Designing a minibinder for a thioredoxin family protein

The binder covers a mostly helical surface on a thioredoxin family protein from Aquibacillus, where leucine, methionine, valine and tyrosine side chains lie among polar and charged ones.

Target sequence: MREINVTQFEQVANQSLVFIFVHTPFCGTCKLARKMLETLEEVNDNYHFLTLNGAIAPTLLQQLKIKSVPCLLIIANGQVEQKIYSFESVTNIYHHLQSFTR

Starting binder, 76 residues: SDKEEKKEKIIEKRIEDYREIFIDVVGDTEEAEELVEEMAEEATEEVEEEGAEEEAEIDEVFIKVFKKFIKKVKKR

The binder's first helix lies along target Val90, Thr91 and Tyr94, while its third follows the target helix spanning Leu32 to Val43. All structures and outcomes here are computed, and none is backed by experiment. Each design is compared with the parent sequence, meaning the best so far. Residues belong to the binder unless marked as the target's.

1. Q: What does p.Phe66Leu do in helix 3? A: It is predicted to diminish binding. Phe66 rests against target Thr39 and Val43, but leucine keeps only the valine contact. The binder shifts, and Arg14 and Asp17 lose their hydrogen bonds to the target. The larger ring probably helps seat the helices.

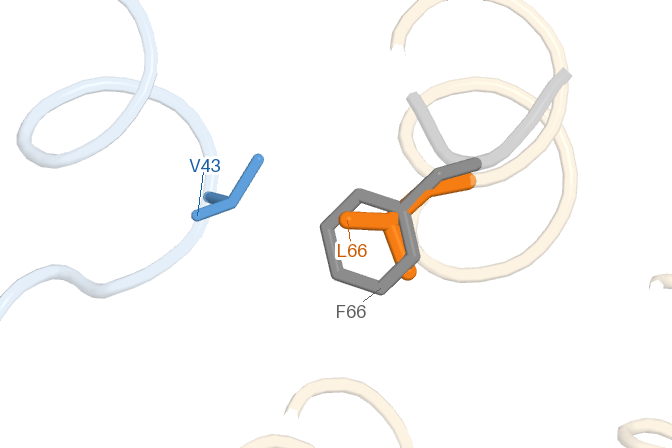
p.Phe66Leu beside target Val43, with the old binder overlaid on the new pose (old side chain gray, new orange, target residues blue). Here and below, any dashes link polar atoms that lie close in one sampled model; the text counts only contacts that most of the models share.

2. Q: How do p.Ile23Leu, p.Asp59Glu, p.Lys67Ile and p.Lys71Arg fare together? A: This design ranks higher and becomes the parent sequence. In helix 3, Asp59 touches target Leu32, whereas the longer Glu59 reaches target Ser89 and hydrogen-bonds to the backbone of target Val90. Arg71 turns a packing contact with target Glu42 into a salt bridge. Ile67 still meets target Thr39, and position 23 stays off the interface. The new polar links may outweigh hydrogen bonds lost from helix 1, but no substitution is isolated.

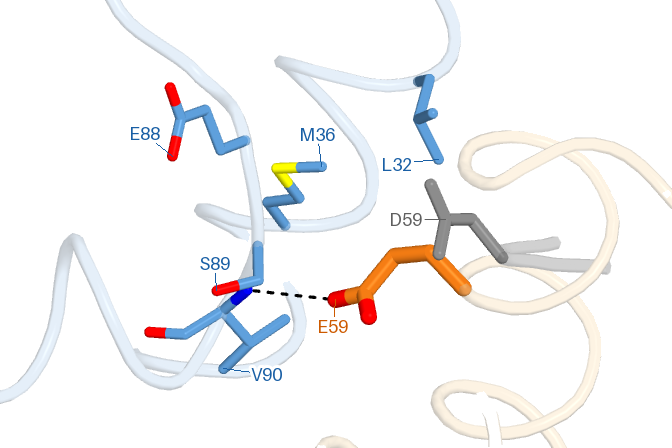
p.Asp59Glu with target Leu32, Met36, Glu88, Ser89 and Val90.

3. Q: What follows from p.Arg14Gly in helix 1? A: The design is less likely to bind, by the model. Arg14 only grazes target Glu88 and Ser89, and glycine makes no lasting contact. With so little contact lost, glycine's tendency to loosen helices is a plausible cause.

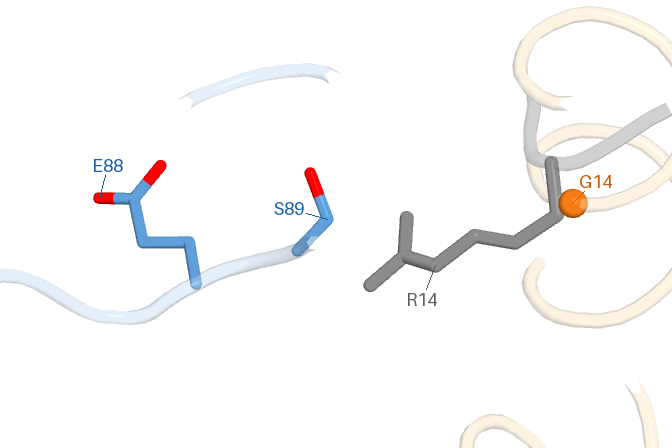
p.Arg14Gly near target Glu88 and Ser89.

4. Q: What about p.Asp17Asn, p.Ile21Lys, p.Glu59Asp and p.Ile63Ala? A: The combination ranks far lower, and the binder cannot be placed reliably. In the parent sequence, Ile21 sits against target Thr91 and Tyr94, and Ile63 against target Met36 and Val90. Burying a charge at 21 and shrinking 63 could undo this packing, though the other substitutions may contribute.

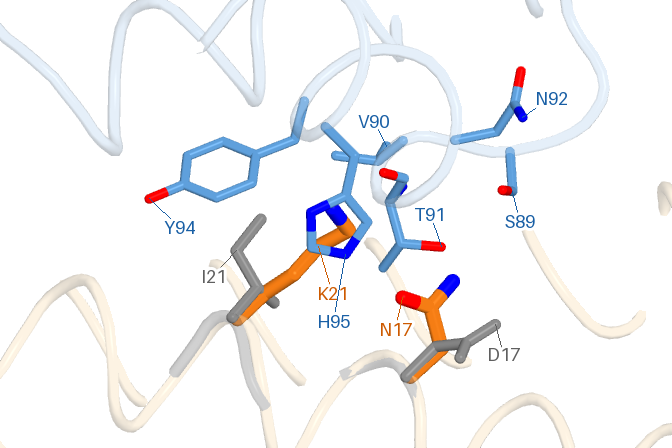
p.Ile21Lys and p.Asp17Asn, overlaid on the earlier pose, near target Val90, Thr91 and Tyr94.

5. Q: How does p.Tyr18Met affect the design? A: It is predicted to be damaging. From helix 1, Tyr18 covers target Val90 and Thr91, while methionine merely brushes the threonine. Glu20 and Ile21 gain contacts, but these apparently cannot replace the broad ring.

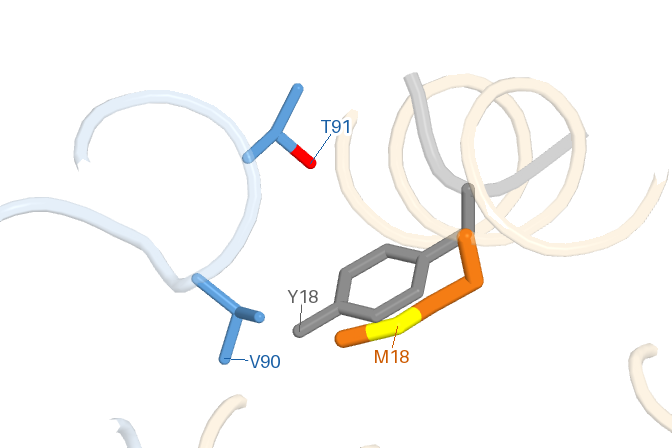
p.Tyr18Met beside target Val90 and Thr91.

6. Q: Where does a design with p.Asp17Glu, p.Asp24Glu, p.Ala56Glu and p.Ile63Leu rank? A: Far lower. Glu24 lacks the hydrogen bonds that Asp24 makes to target Tyr94 and Gln98, and Glu59 lets go of the target Val90 backbone. Leu63 does add target Lys35 and Thr39, and Glu56 meets target Leu32. Even conservative substitutions seem able to upset polar geometry, although the blame cannot be apportioned.

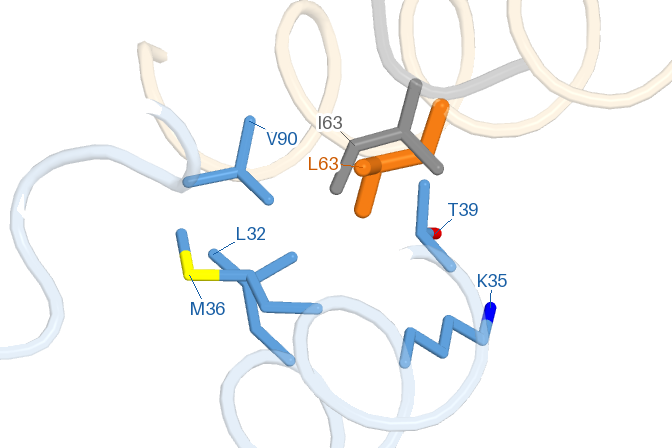
p.Ile63Leu among target Leu32, Lys35, Met36, Thr39 and Val90.

7. Q: What results from p.Asp24Leu, p.Ala56Val, p.Glu59Leu and p.Ile70Arg? A: Predicted binding diminishes. Leucine side chains cannot hydrogen-bond, so position 24 loses its bonds to target Tyr94 and Gln98, and position 59 its bond to target Val90. The binder settles differently, with Val56 and Leu59 against target Leu32 and Arg70 bonded to the target Val43 backbone. These gains appear insufficient to compensate.

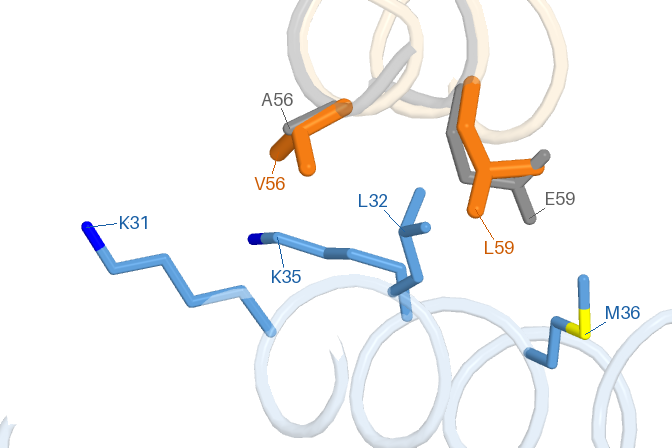
p.Glu59Leu and p.Ala56Val near target Lys31, Leu32, Lys35 and Met36, with the old binder overlaid on the new pose.

8. Q: How do p.Arg14Met, p.Ile21Arg, p.Ile63Leu and p.Phe66Leu combine? A: By the model, the design is far less likely to bind, and no dependable placement emerges. As in design 4, a charge replaces the nonpolar Ile21, and Leu66 has already ranked lower alone. Both are suspects, but neither is isolated here.

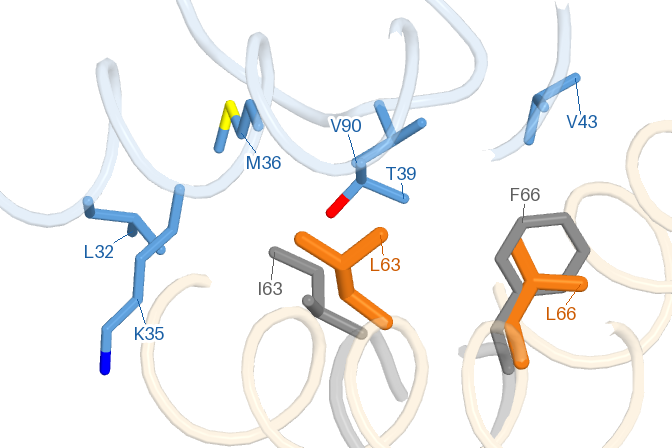
p.Ile63Leu and p.Phe66Leu, overlaid on the earlier pose, near target Met36, Thr39, Val43 and Val90.

9. Q: What is the effect of p.Glu60Tyr in helix 3? A: The design ranks lower. Either side chain leans on target Leu32. Elsewhere, Ile63 gains target Lys35 while Tyr18 loses target Thr91, an exchange that does not clearly explain the result.

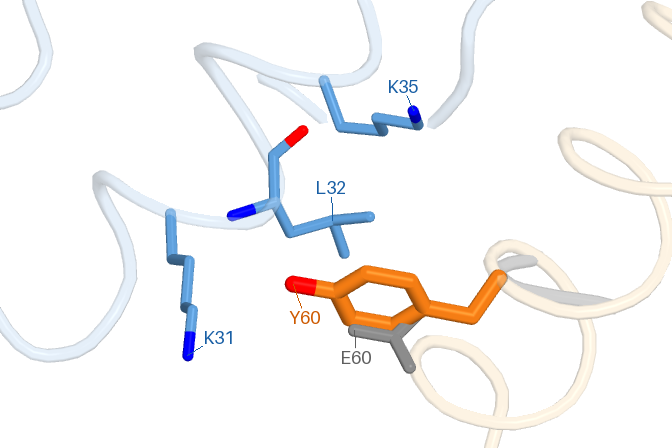
p.Glu60Tyr with target Lys31, Leu32 and Lys35.

10. Q: What does p.Ile21Met do in helix 1? A: It is predicted to boost binding greatly, and this design becomes the parent sequence. Methionine keeps isoleucine's contacts with target Thr91 and Tyr94 and also reaches target Val43 and Val90. Nearby, Val25 gains target Tyr94. A long, flexible, uncharged side chain probably fills the space between the target helices better than branched isoleucine, without the cost of burying lysine or arginine.

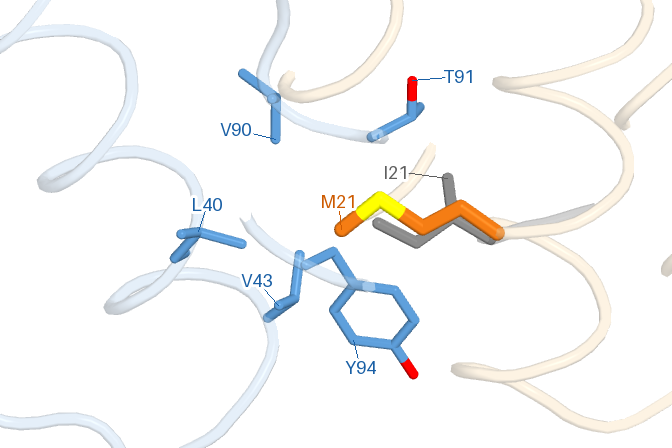
p.Ile21Met among target Leu40, Val43, Val90, Thr91 and Tyr94.

11. Q: How does p.Phe66Lys fare? A: It is predicted to be severely damaging. The ring's packing against target Thr39 and Val43 disappears, and lysine finds no stable partner. Although Lys74 gains a salt bridge to target Asp45, this result and design 1 suggest that position 66 needs nonpolar bulk.

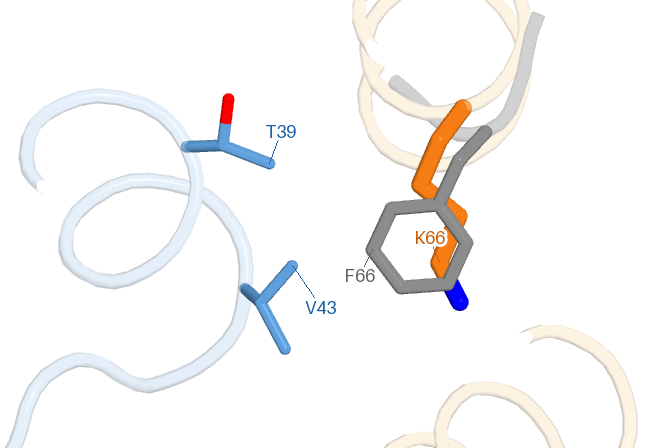
p.Phe66Lys beside target Thr39 and Val43.

12. Q: What comes of p.Tyr18Trp, p.Glu60Met, p.Ile67Lys and p.Arg71His? A: Together they rank lower. Trp18 retains target Val90 and Thr91, but Met60 only skims target Leu32. The salt bridge to target Glu42 passes to Lys67, leaving His71 a hydrogen bond, and Ile70 loses target Val43. Looser packing along helix 3 may be responsible.

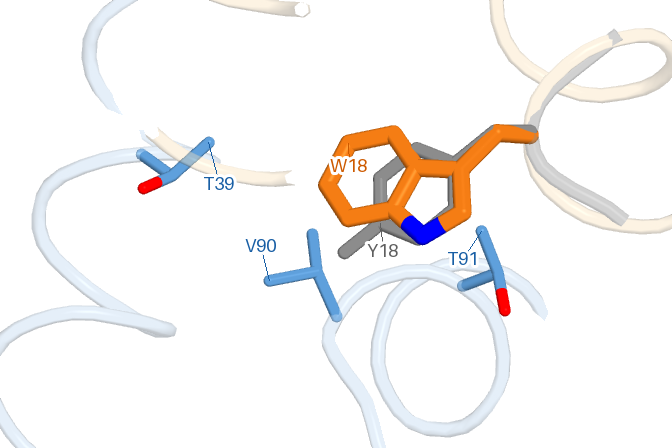
p.Tyr18Trp with target Thr39, Val90 and Thr91.

13. Q: And p.Val25Phe, p.Ala56Ser, p.Arg71Tyr and p.Lys74Asn? A: The design ranks about level, so the parent sequence stays. In helix 1, Phe25 adds target Asn44 and Tyr47 to valine's contacts, but Met21 loses target Val43 and Tyr18 loses target Val90. At target Glu42, Tyr71 offers a hydrogen bond and packing in place of the salt bridge, while Asn74 drops the backbone bond. Gains and losses may cancel.

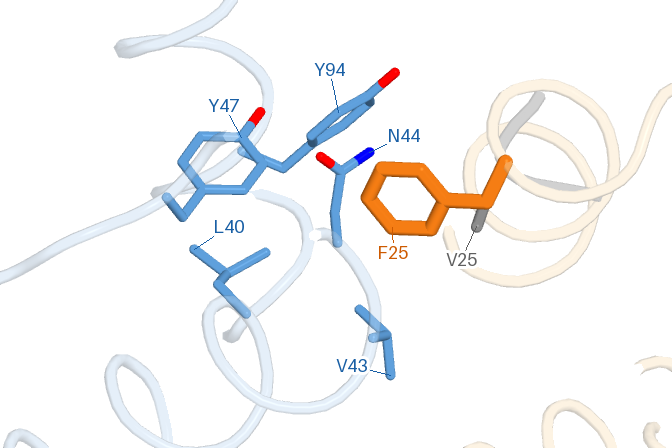
p.Val25Phe among target Leu40, Val43, Asn44, Tyr47 and Tyr94.

14. Q: What follows from p.Asp2Asn? A: Predicted binding is essentially unchanged, and the substitution is not kept. At the start of helix 1, neither side chain engages the target.

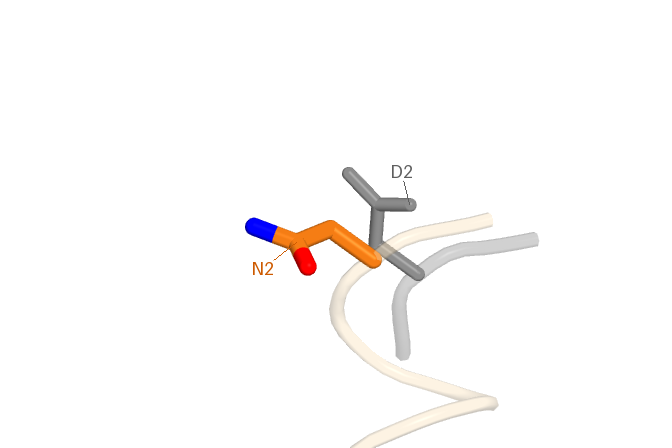
p.Asp2Asn, with no target residue close enough to draw.

15. Q: What about p.Thr29Glu, in a loop? A: The model finds this design less likely to bind. Neither residue holds a target contact, yet Val25, Glu59 and Ile70 lose target Tyr94, Met36 and Val43, respectively. The effect seems indirect, and the contacts do not reveal its cause.

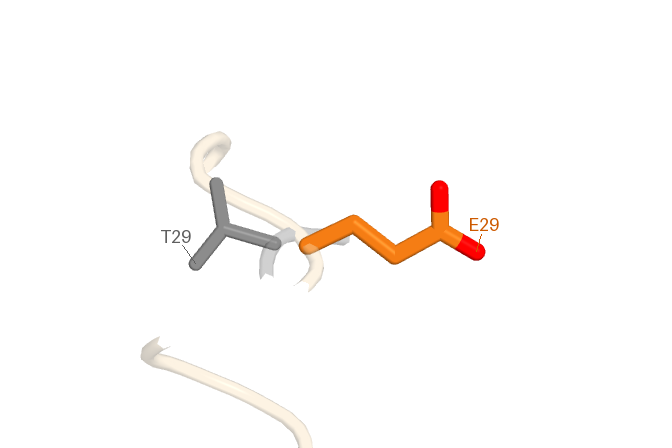
p.Thr29Glu, with no target residue within drawing range.

16. Q: How does p.Ala56Pro fare in helix 3? A: It is predicted to be tolerated, but brings no clear gain and is not kept. Both residues just graze target Leu32. Proline often disrupts helices, but may cost little this early in one.

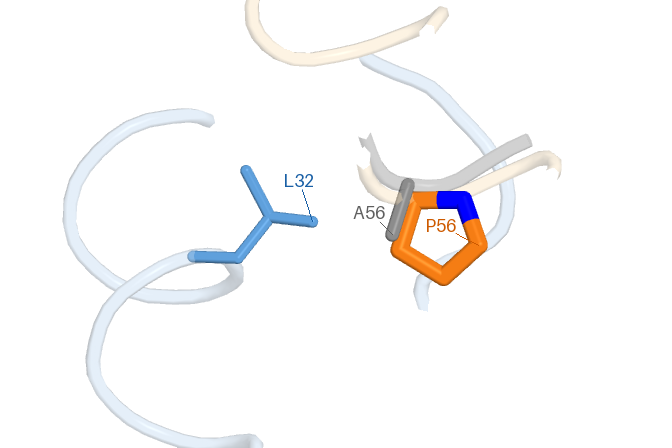
p.Ala56Pro near target Leu32.

17. Q: What is the effect of p.Ile67Lys alone? A: It ranks about the same, leaving the parent sequence in place. Lysine keeps target Thr39 and adds a salt bridge to target Glu42, perhaps offset by packing lost at Met21 and Ile63. This suggests that position 67 does not by itself explain design 2 or 12.

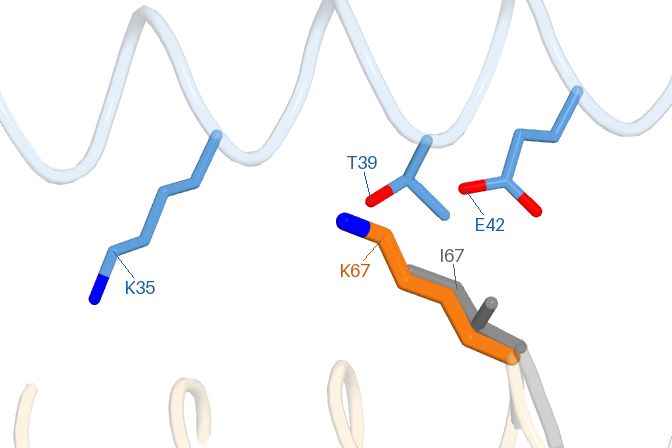
p.Ile67Lys with target Lys35, Thr39 and Glu42.

The best overall is design 10, which carries p.Ile21Met, p.Ile23Leu, p.Asp59Glu, p.Lys67Ile and p.Lys71Arg. It ranks far higher than the start, with a confidently predicted interface.

Final sequence: SDKEEKKEKIIEKRIEDYREMFLDVVGDTEEAEELVEEMAEEATEEVEEEGAEEEAEIEEVFIKVFIKFIRKVKKR

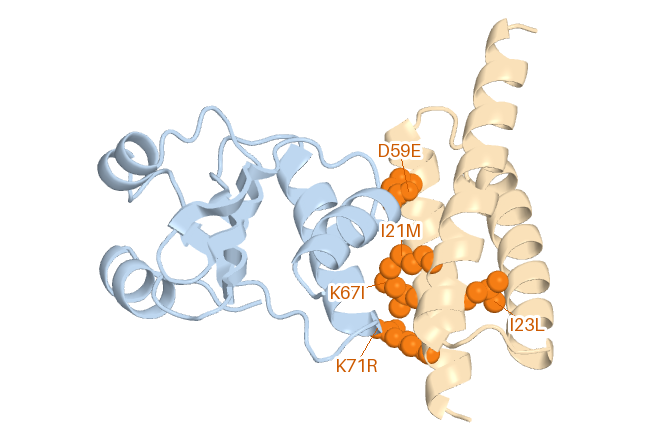
The final complex, target pale blue and binder pale orange, with side chains that differ from the start as orange spheres.

The predictions favor a binder that covers target Met36, Thr39, Val43, Val90, Thr91 and Tyr94 with well-fitted, largely nonpolar side chains. Single substitutions give the clearest support for flexible methionine at 21 and aromatic rings at 18 and 66. Ile63 packs in the same patch, though it is changed only in combinations.

Around this core, the favored design has Asp24 hydrogen-bonding to target Tyr94 and Gln98, Glu59 reaching the target Val90 backbone, and Arg71 pairing with target Glu42. That evidence also comes from grouped substitutions. Position 67 accepts isoleucine or lysine, and 56 accepts alanine or proline. The predictions argue against charge at 21 or 66, smaller core side chains, glycine at 14, glutamate at 29, tyrosine at 60, and trading the hydrogen bonds at 24 and 59 for extra nonpolar contact.